# Fitting a nanobody to a GIY-YIG domain

This site, on a GIY-YIG domain-containing protein from Bacteroidota, poses a mixed chemical problem. A helix exposes aliphatic side chains among charged ones, the neighboring strands present tyrosines, and a long loop combines polar, basic and aromatic groups. A binder has to cover the greasy surface without stranding the polar atoms around it.

Target sequence: MAIVYILYSDNLDRYYIGSCLDLEQRIQQHILNNKGFTARAQDWKIFFKIINLEYQQAQRIEKHIKNMKSKTYLVNLKKYDEITQELIQKYK

Starting nanobody: EVQLVESGGGLVQPGGSLRLSCAASGFTLNDLDLIGWVRRAPGKGEELVAYVSPFLDTTWYADSVKGRFTISADISKNTAYLQMNSLRVEDTAVYYCARIIIFGPGSPGSNYWGQGTLVTVSS

The structures are predictions, and the binding changes come from a computational assessment of them rather than from measurement. Numbering is sequential along each chain and follows no antibody scheme.

## 1. G104K

Gly104, in the binder's CDR3, grazes target Tyr5, Leu7 and Tyr16. With lysine here, the variant ranks worse and is set aside. No reliable pose emerges, perhaps because a long, charged side chain has no room against these strands.

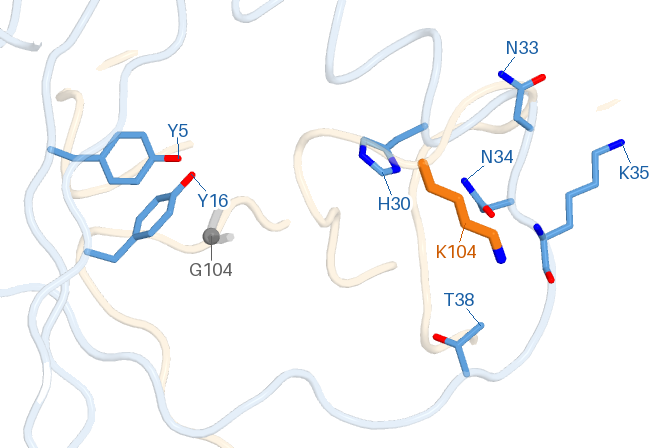
G104K laid onto the earlier pose, with the old residue gray, the new one orange and target residues, including Tyr5 and Tyr16, blue. Each close-up shows one of several predicted models, with close polar atoms joined by dashes; some don't hold up in repeat predictions, and the text doesn't count them.

## 2. P105G

Next door, Pro105 rests against target Tyr16 and Trp44. The predicted effect of changing it to glycine is negative, so proline stays. The complex becomes uncertain; removing the ring probably costs aromatic packing and loosens the loop.

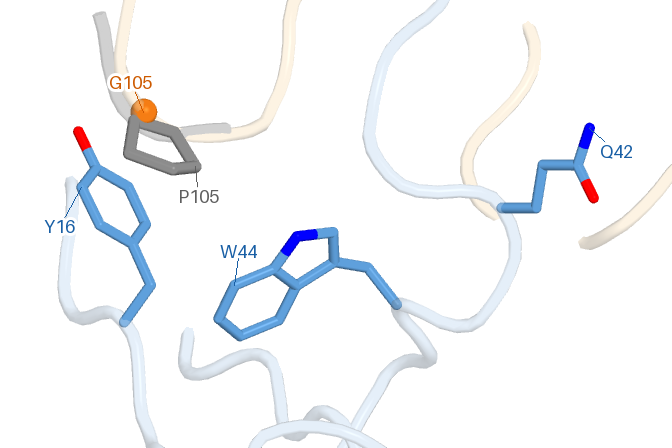
P105G beside target Tyr16, Gln42 and Trp44.

## 3. L34V

This change shortens CDR1's Leu34, which touches Ile27 on the target helix, to valine. Predicted affinity increases sharply, and the variant becomes the working design.

Valine keeps the Ile27 contact while the pose shifts. Binder Tyr51 gains target Leu23 and binder Phe55 gains target Tyr5, although some contacts go, including binder Leu48 against target Ile31. A β-branched side chain may seat the helix better than leucine does.

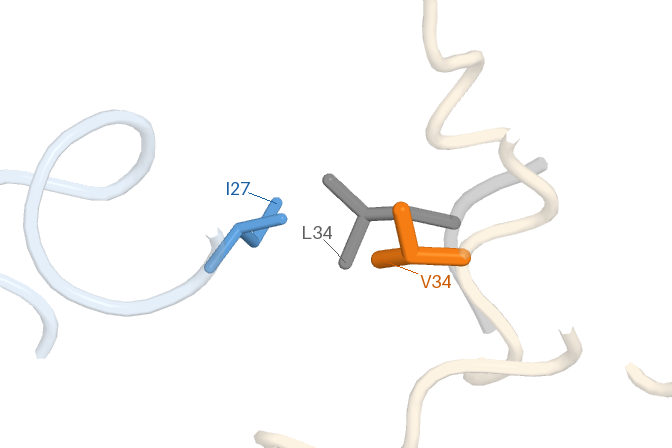
L34V against target Ile27.

## 4. I101W

Ile101 in CDR3 lies against target Thr38 and Arg40. Tryptophan in its place is computed to be unfavorable and is not kept. The new residue reaches target Trp44 and makes a backbone hydrogen bond to target His30, but binder Gly104 loses its bond to target Tyr5. The bulky ring may displace the loop.

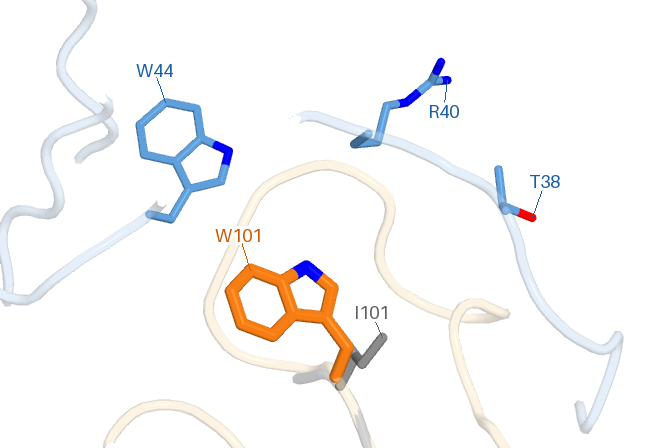
I101W with target Thr38, Arg40 and Trp44.

## 5. N111W

Asn111 of CDR3, now only brushing target Gly36 and Phe37, becomes tryptophan. The variant ranks worse than the working design and is dropped. Tryptophan contacts target Ile31 and Asn34, with a backbone hydrogen bond to Thr38. However, the pose moves and binder Leu32 leaves target Trp44, suggesting that the ring fits at a cost elsewhere.

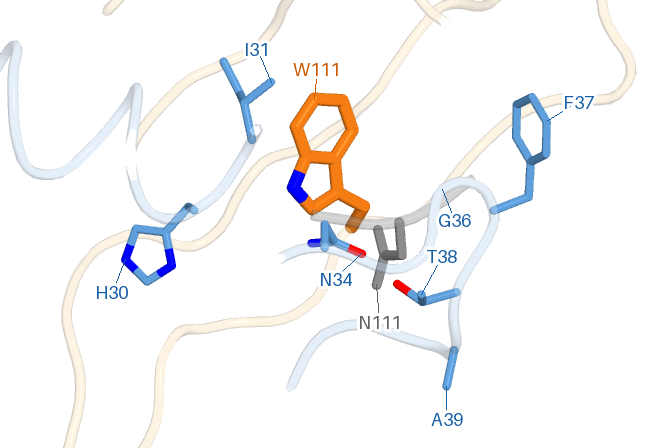
N111W among target residues including Ile31, Asn34, Phe37 and Thr38.

## 6. F55W

In CDR2, Phe55 sits on target Tyr5 and Ile46 and makes a backbone hydrogen bond to target Lys49. Enlarging it to tryptophan is predicted to be severely damaging, so phenylalanine remains. The binder cannot be placed with confidence, possibly because the larger ring pushes CDR2 off the strands.

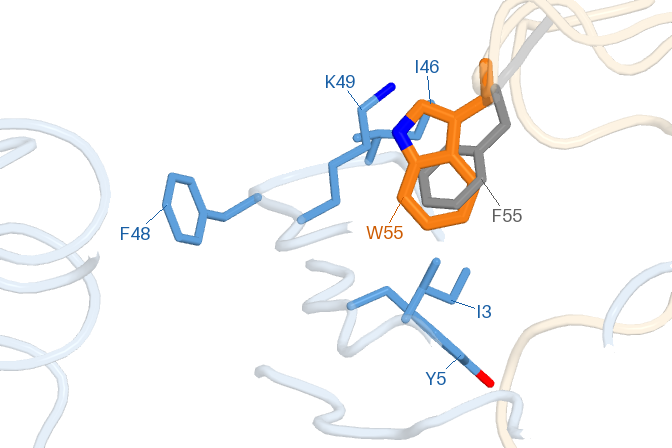
F55W near target Ile3, Tyr5, Ile46, Phe48 and Lys49.

## 7. G104P

Proline replaces CDR3's Gly104, whose backbone now hydrogen-bonds to target Tyr5 and Tyr16. Predicted affinity decreases steeply, and glycine is retained. There is no dependable pose to inspect. Proline removes the amide hydrogen and restricts the backbone; taken with lysine, this suggests that the turn needs glycine's small size or flexibility.

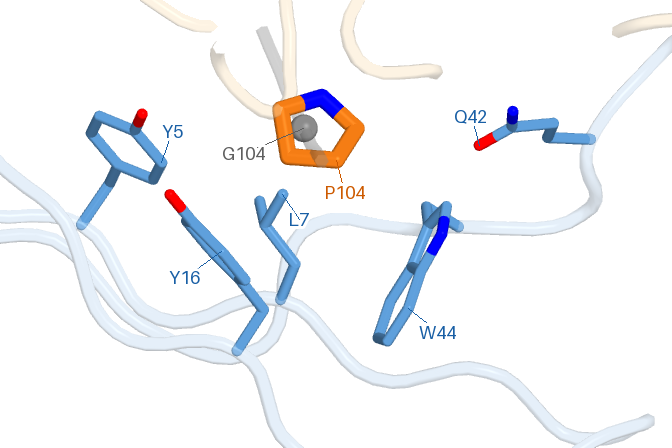
G104P with target residues including Tyr5, Leu7 and Tyr16.

## 8. N111S

This step puts serine in place of CDR3's Asn111, with its glancing contacts to target Gly36 and Phe37. The predicted effect is positive, and N111S joins L34V in the working design.

Serine nestles against target Ile31 and hydrogen-bonds to its backbone, while its own main chain pairs with that of target Asn33 and Lys35. Binder Leu48 and Ala98 also meet Ile31, and binder Val38 meets target Leu32. The smaller residue probably lets this stretch settle closer, outweighing losses such as the salt bridge from binder Glu46 to target Lys35.

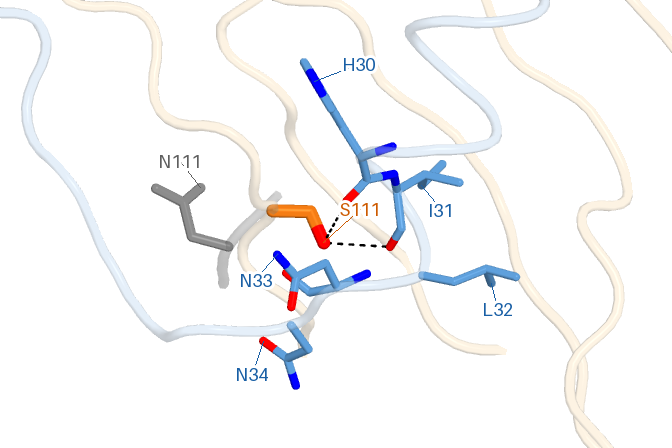
N111S, with the old binder laid onto the new pose, beside target His30 through Asn34.

## 9. L32E

The binder's own Leu32, in CDR1, is tucked among target Leu7, Arg40, Trp44 and Lys45. Glutamate here ranks far worse and is discarded. No convincing complex results. Despite the nearby positive charges, this patch seems to favor a hydrophobic partner, plausibly for the carbon stems of arginine and lysine as well.

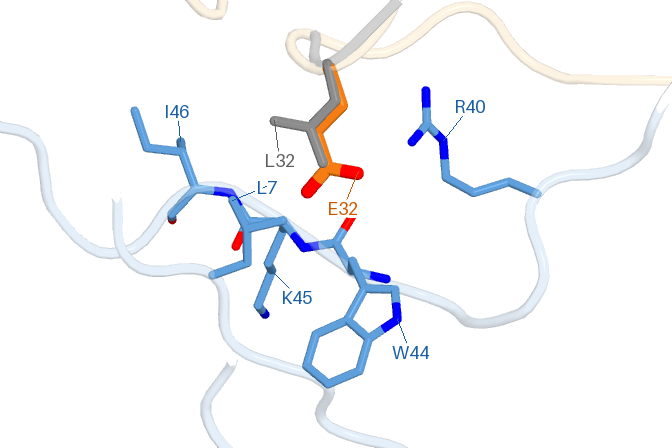
L32E laid onto the earlier pose, near target Leu7, Arg40, Trp44 and Lys45.

## 10. L56F

Leu56 of CDR2 bridges target Ile3 and Leu23. Changing it to phenylalanine is computed to be strongly unfavorable, so leucine stays. The ring keeps Ile3 but not Leu23, and binder Phe55 loses target Tyr5. A flat, rigid side chain apparently fits this space poorly.

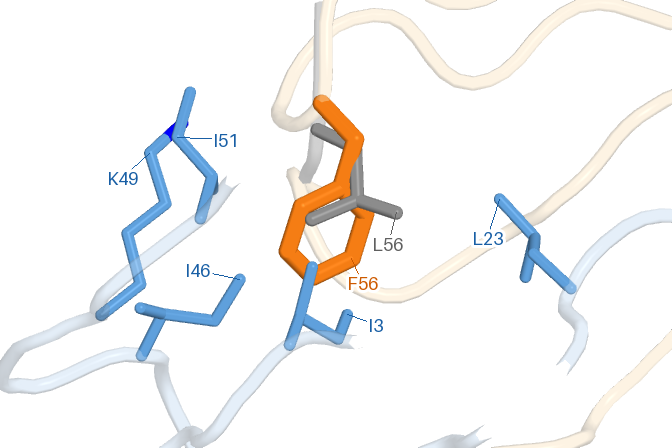
L56F with target residues including Ile3 and Leu23.

## 11. I102G

CDR3's Ile102 leans on Arg26 and Ile27 of the target helix. Cutting it back to glycine has a large negative predicted effect, and the change is dropped. The pose is left undetermined; lost packing and a floppier loop are both plausible causes.

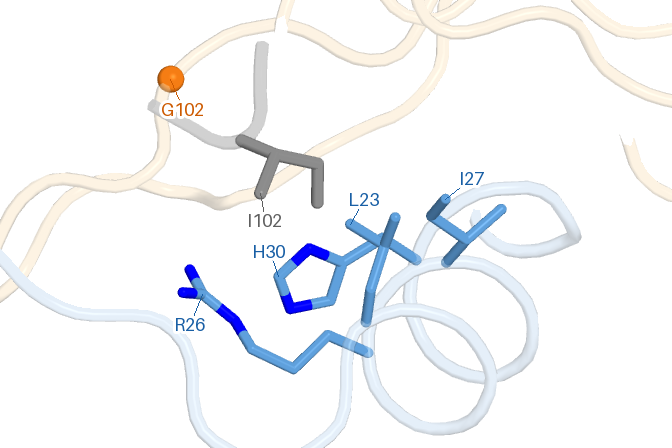
I102G laid onto the earlier pose, beside target Leu23, Arg26, Ile27 and His30.

## 12. I100A

Alanine replaces Ile100, the CDR3 residue covering target His30 and Ile31. The variant ranks far worse, leaving the working design as it is. It yields no trustworthy pose, and a methyl group is probably too short to cover this end of the helix.

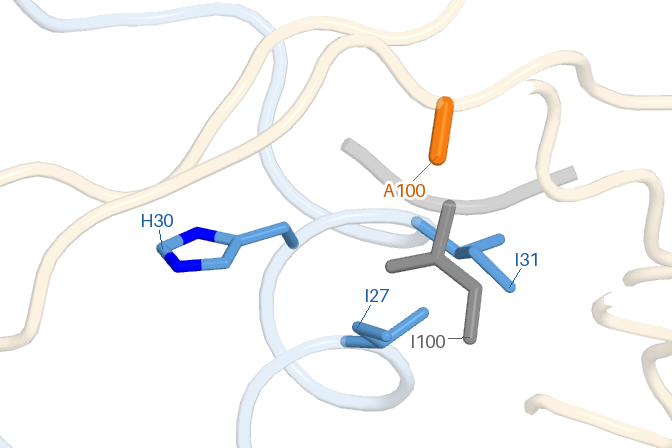
I100A facing target Ile27, His30 and Ile31.

## 13. V34I

Val34 in CDR1, touching target Ile27, grows by one carbon to isoleucine. The change is predicted to be tolerated, with no clear gain, so valine stays. Isoleucine reaches both Ile27 and Leu23 of the target, while Leu23 trades its contact with binder Leu56 for one with binder Ile102. Since isoleucine is as large as leucine, branching seems to matter more here than volume.

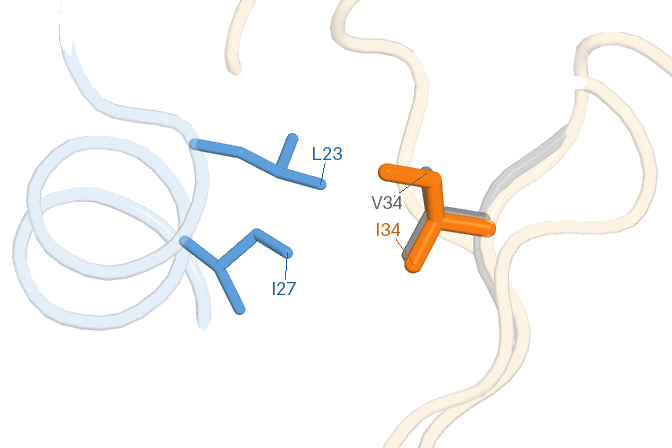
V34I against target Leu23 and Ile27.

## 14. D33Y

Asp33 in CDR1 forms a salt bridge with target Arg40. When it becomes tyrosine, predicted affinity decreases greatly, and aspartate is kept. The modelled arrangement is unreliable, but a bulky neutral ring cannot supply the charge pairing, which is the likely cost.

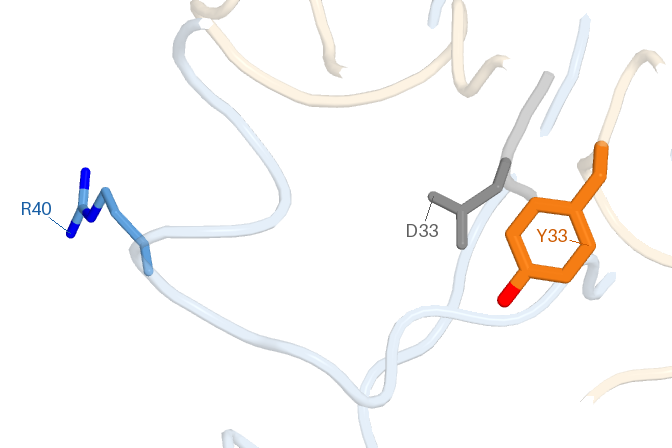
D33Y beside target Arg40.

## 15. I101P

Here CDR3's Ile101, in contact with target Arg40, becomes proline. This is predicted to be highly damaging and is not carried forward. Proline makes a backbone hydrogen bond to target His30, but target Ile31 loses its bond to binder Ser111 and its packing with binder Ala98. Like tryptophan, proline may disturb a loop shape that isoleucine supports.

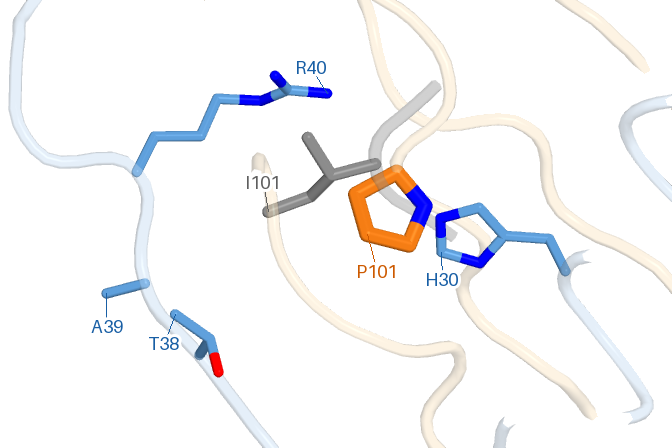
I101P with target His30, Thr38, Ala39 and Arg40.

## 16. Y112F

Tyr112 of CDR3 lies over target Gly36 and Phe37, and phenylalanine removes only its hydroxyl. The variant ranks about the same, so tyrosine remains. Both contacts persist, which suggests that the ring does the work.

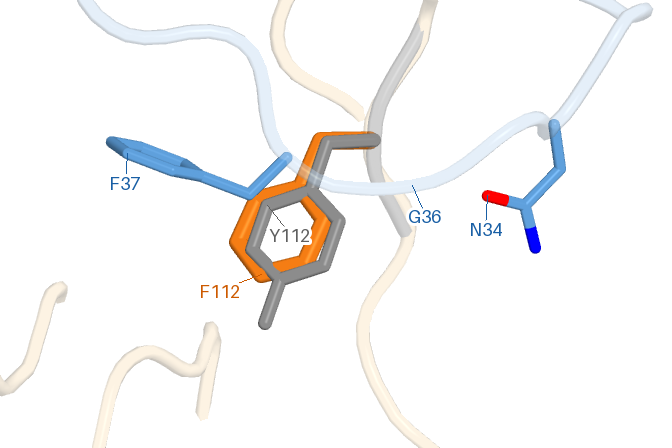
Y112F near target Asn34, Gly36 and Phe37.

## 17. G109T

Gly109 in CDR3 just skims target His30. Threonine here is computed to be very unfavorable and is set aside. It hydrogen-bonds to target Arg26 and presses on His30, but binder Ile100 loses His30, binder Phe27 loses target Phe37, and binder Arg99 loses its bond to target Thr38. The added side chain may gain its contacts by displacing more useful ones.

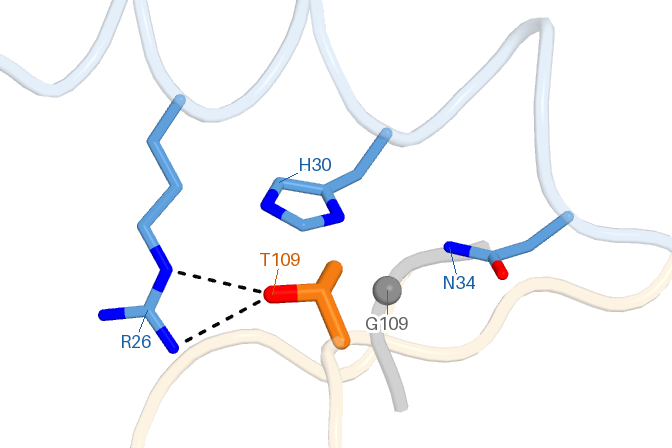
G109T with target Arg26, His30 and Asn34.

## What this target wants

The best design carries L34V and N111S. It ranks far better than the start, and its interface is predicted with moderate confidence.

Final sequence: EVQLVESGGGLVQPGGSLRLSCAASGFTLNDLDVIGWVRRAPGKGEELVAYVSPFLDTTWYADSVKGRFTISADISKNTAYLQMNSLRVEDTAVYYCARIIIFGPGSPGSSYWGQGTLVTVSS

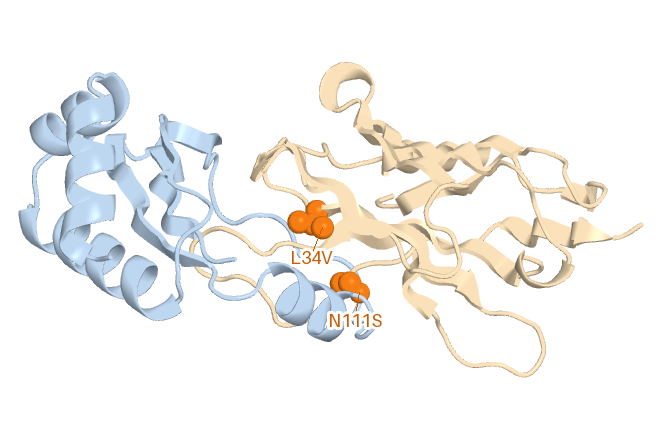
The final complex, with the target pale blue, the binder pale orange and the side chains changed by L34V and N111S as orange spheres.

The predictions favor closely fitted aliphatic side chains over the target helix: valine or isoleucine at binder position 34, leucine at 56, and isoleucine at 100 and 102. Against the strands, they prefer the binder's Phe55 and its Gly104–Pro105 turn. Around target Arg40, they favor binder Asp33 for charge, with binder Leu32 and Ile101 for packing.

Where the target helix runs into its loop, the preferred binder has a small, hydrogen-bonding serine at 111, glycine at 109, and either tyrosine or phenylalanine at 112. The predictions argue against larger aromatics in fitted positions, charge at binder position 32 or 104, proline at 101 or 104, and trimming the isoleucines that cover the helix. New contacts alone are a poor guide, because several variants gain them and still rank worse.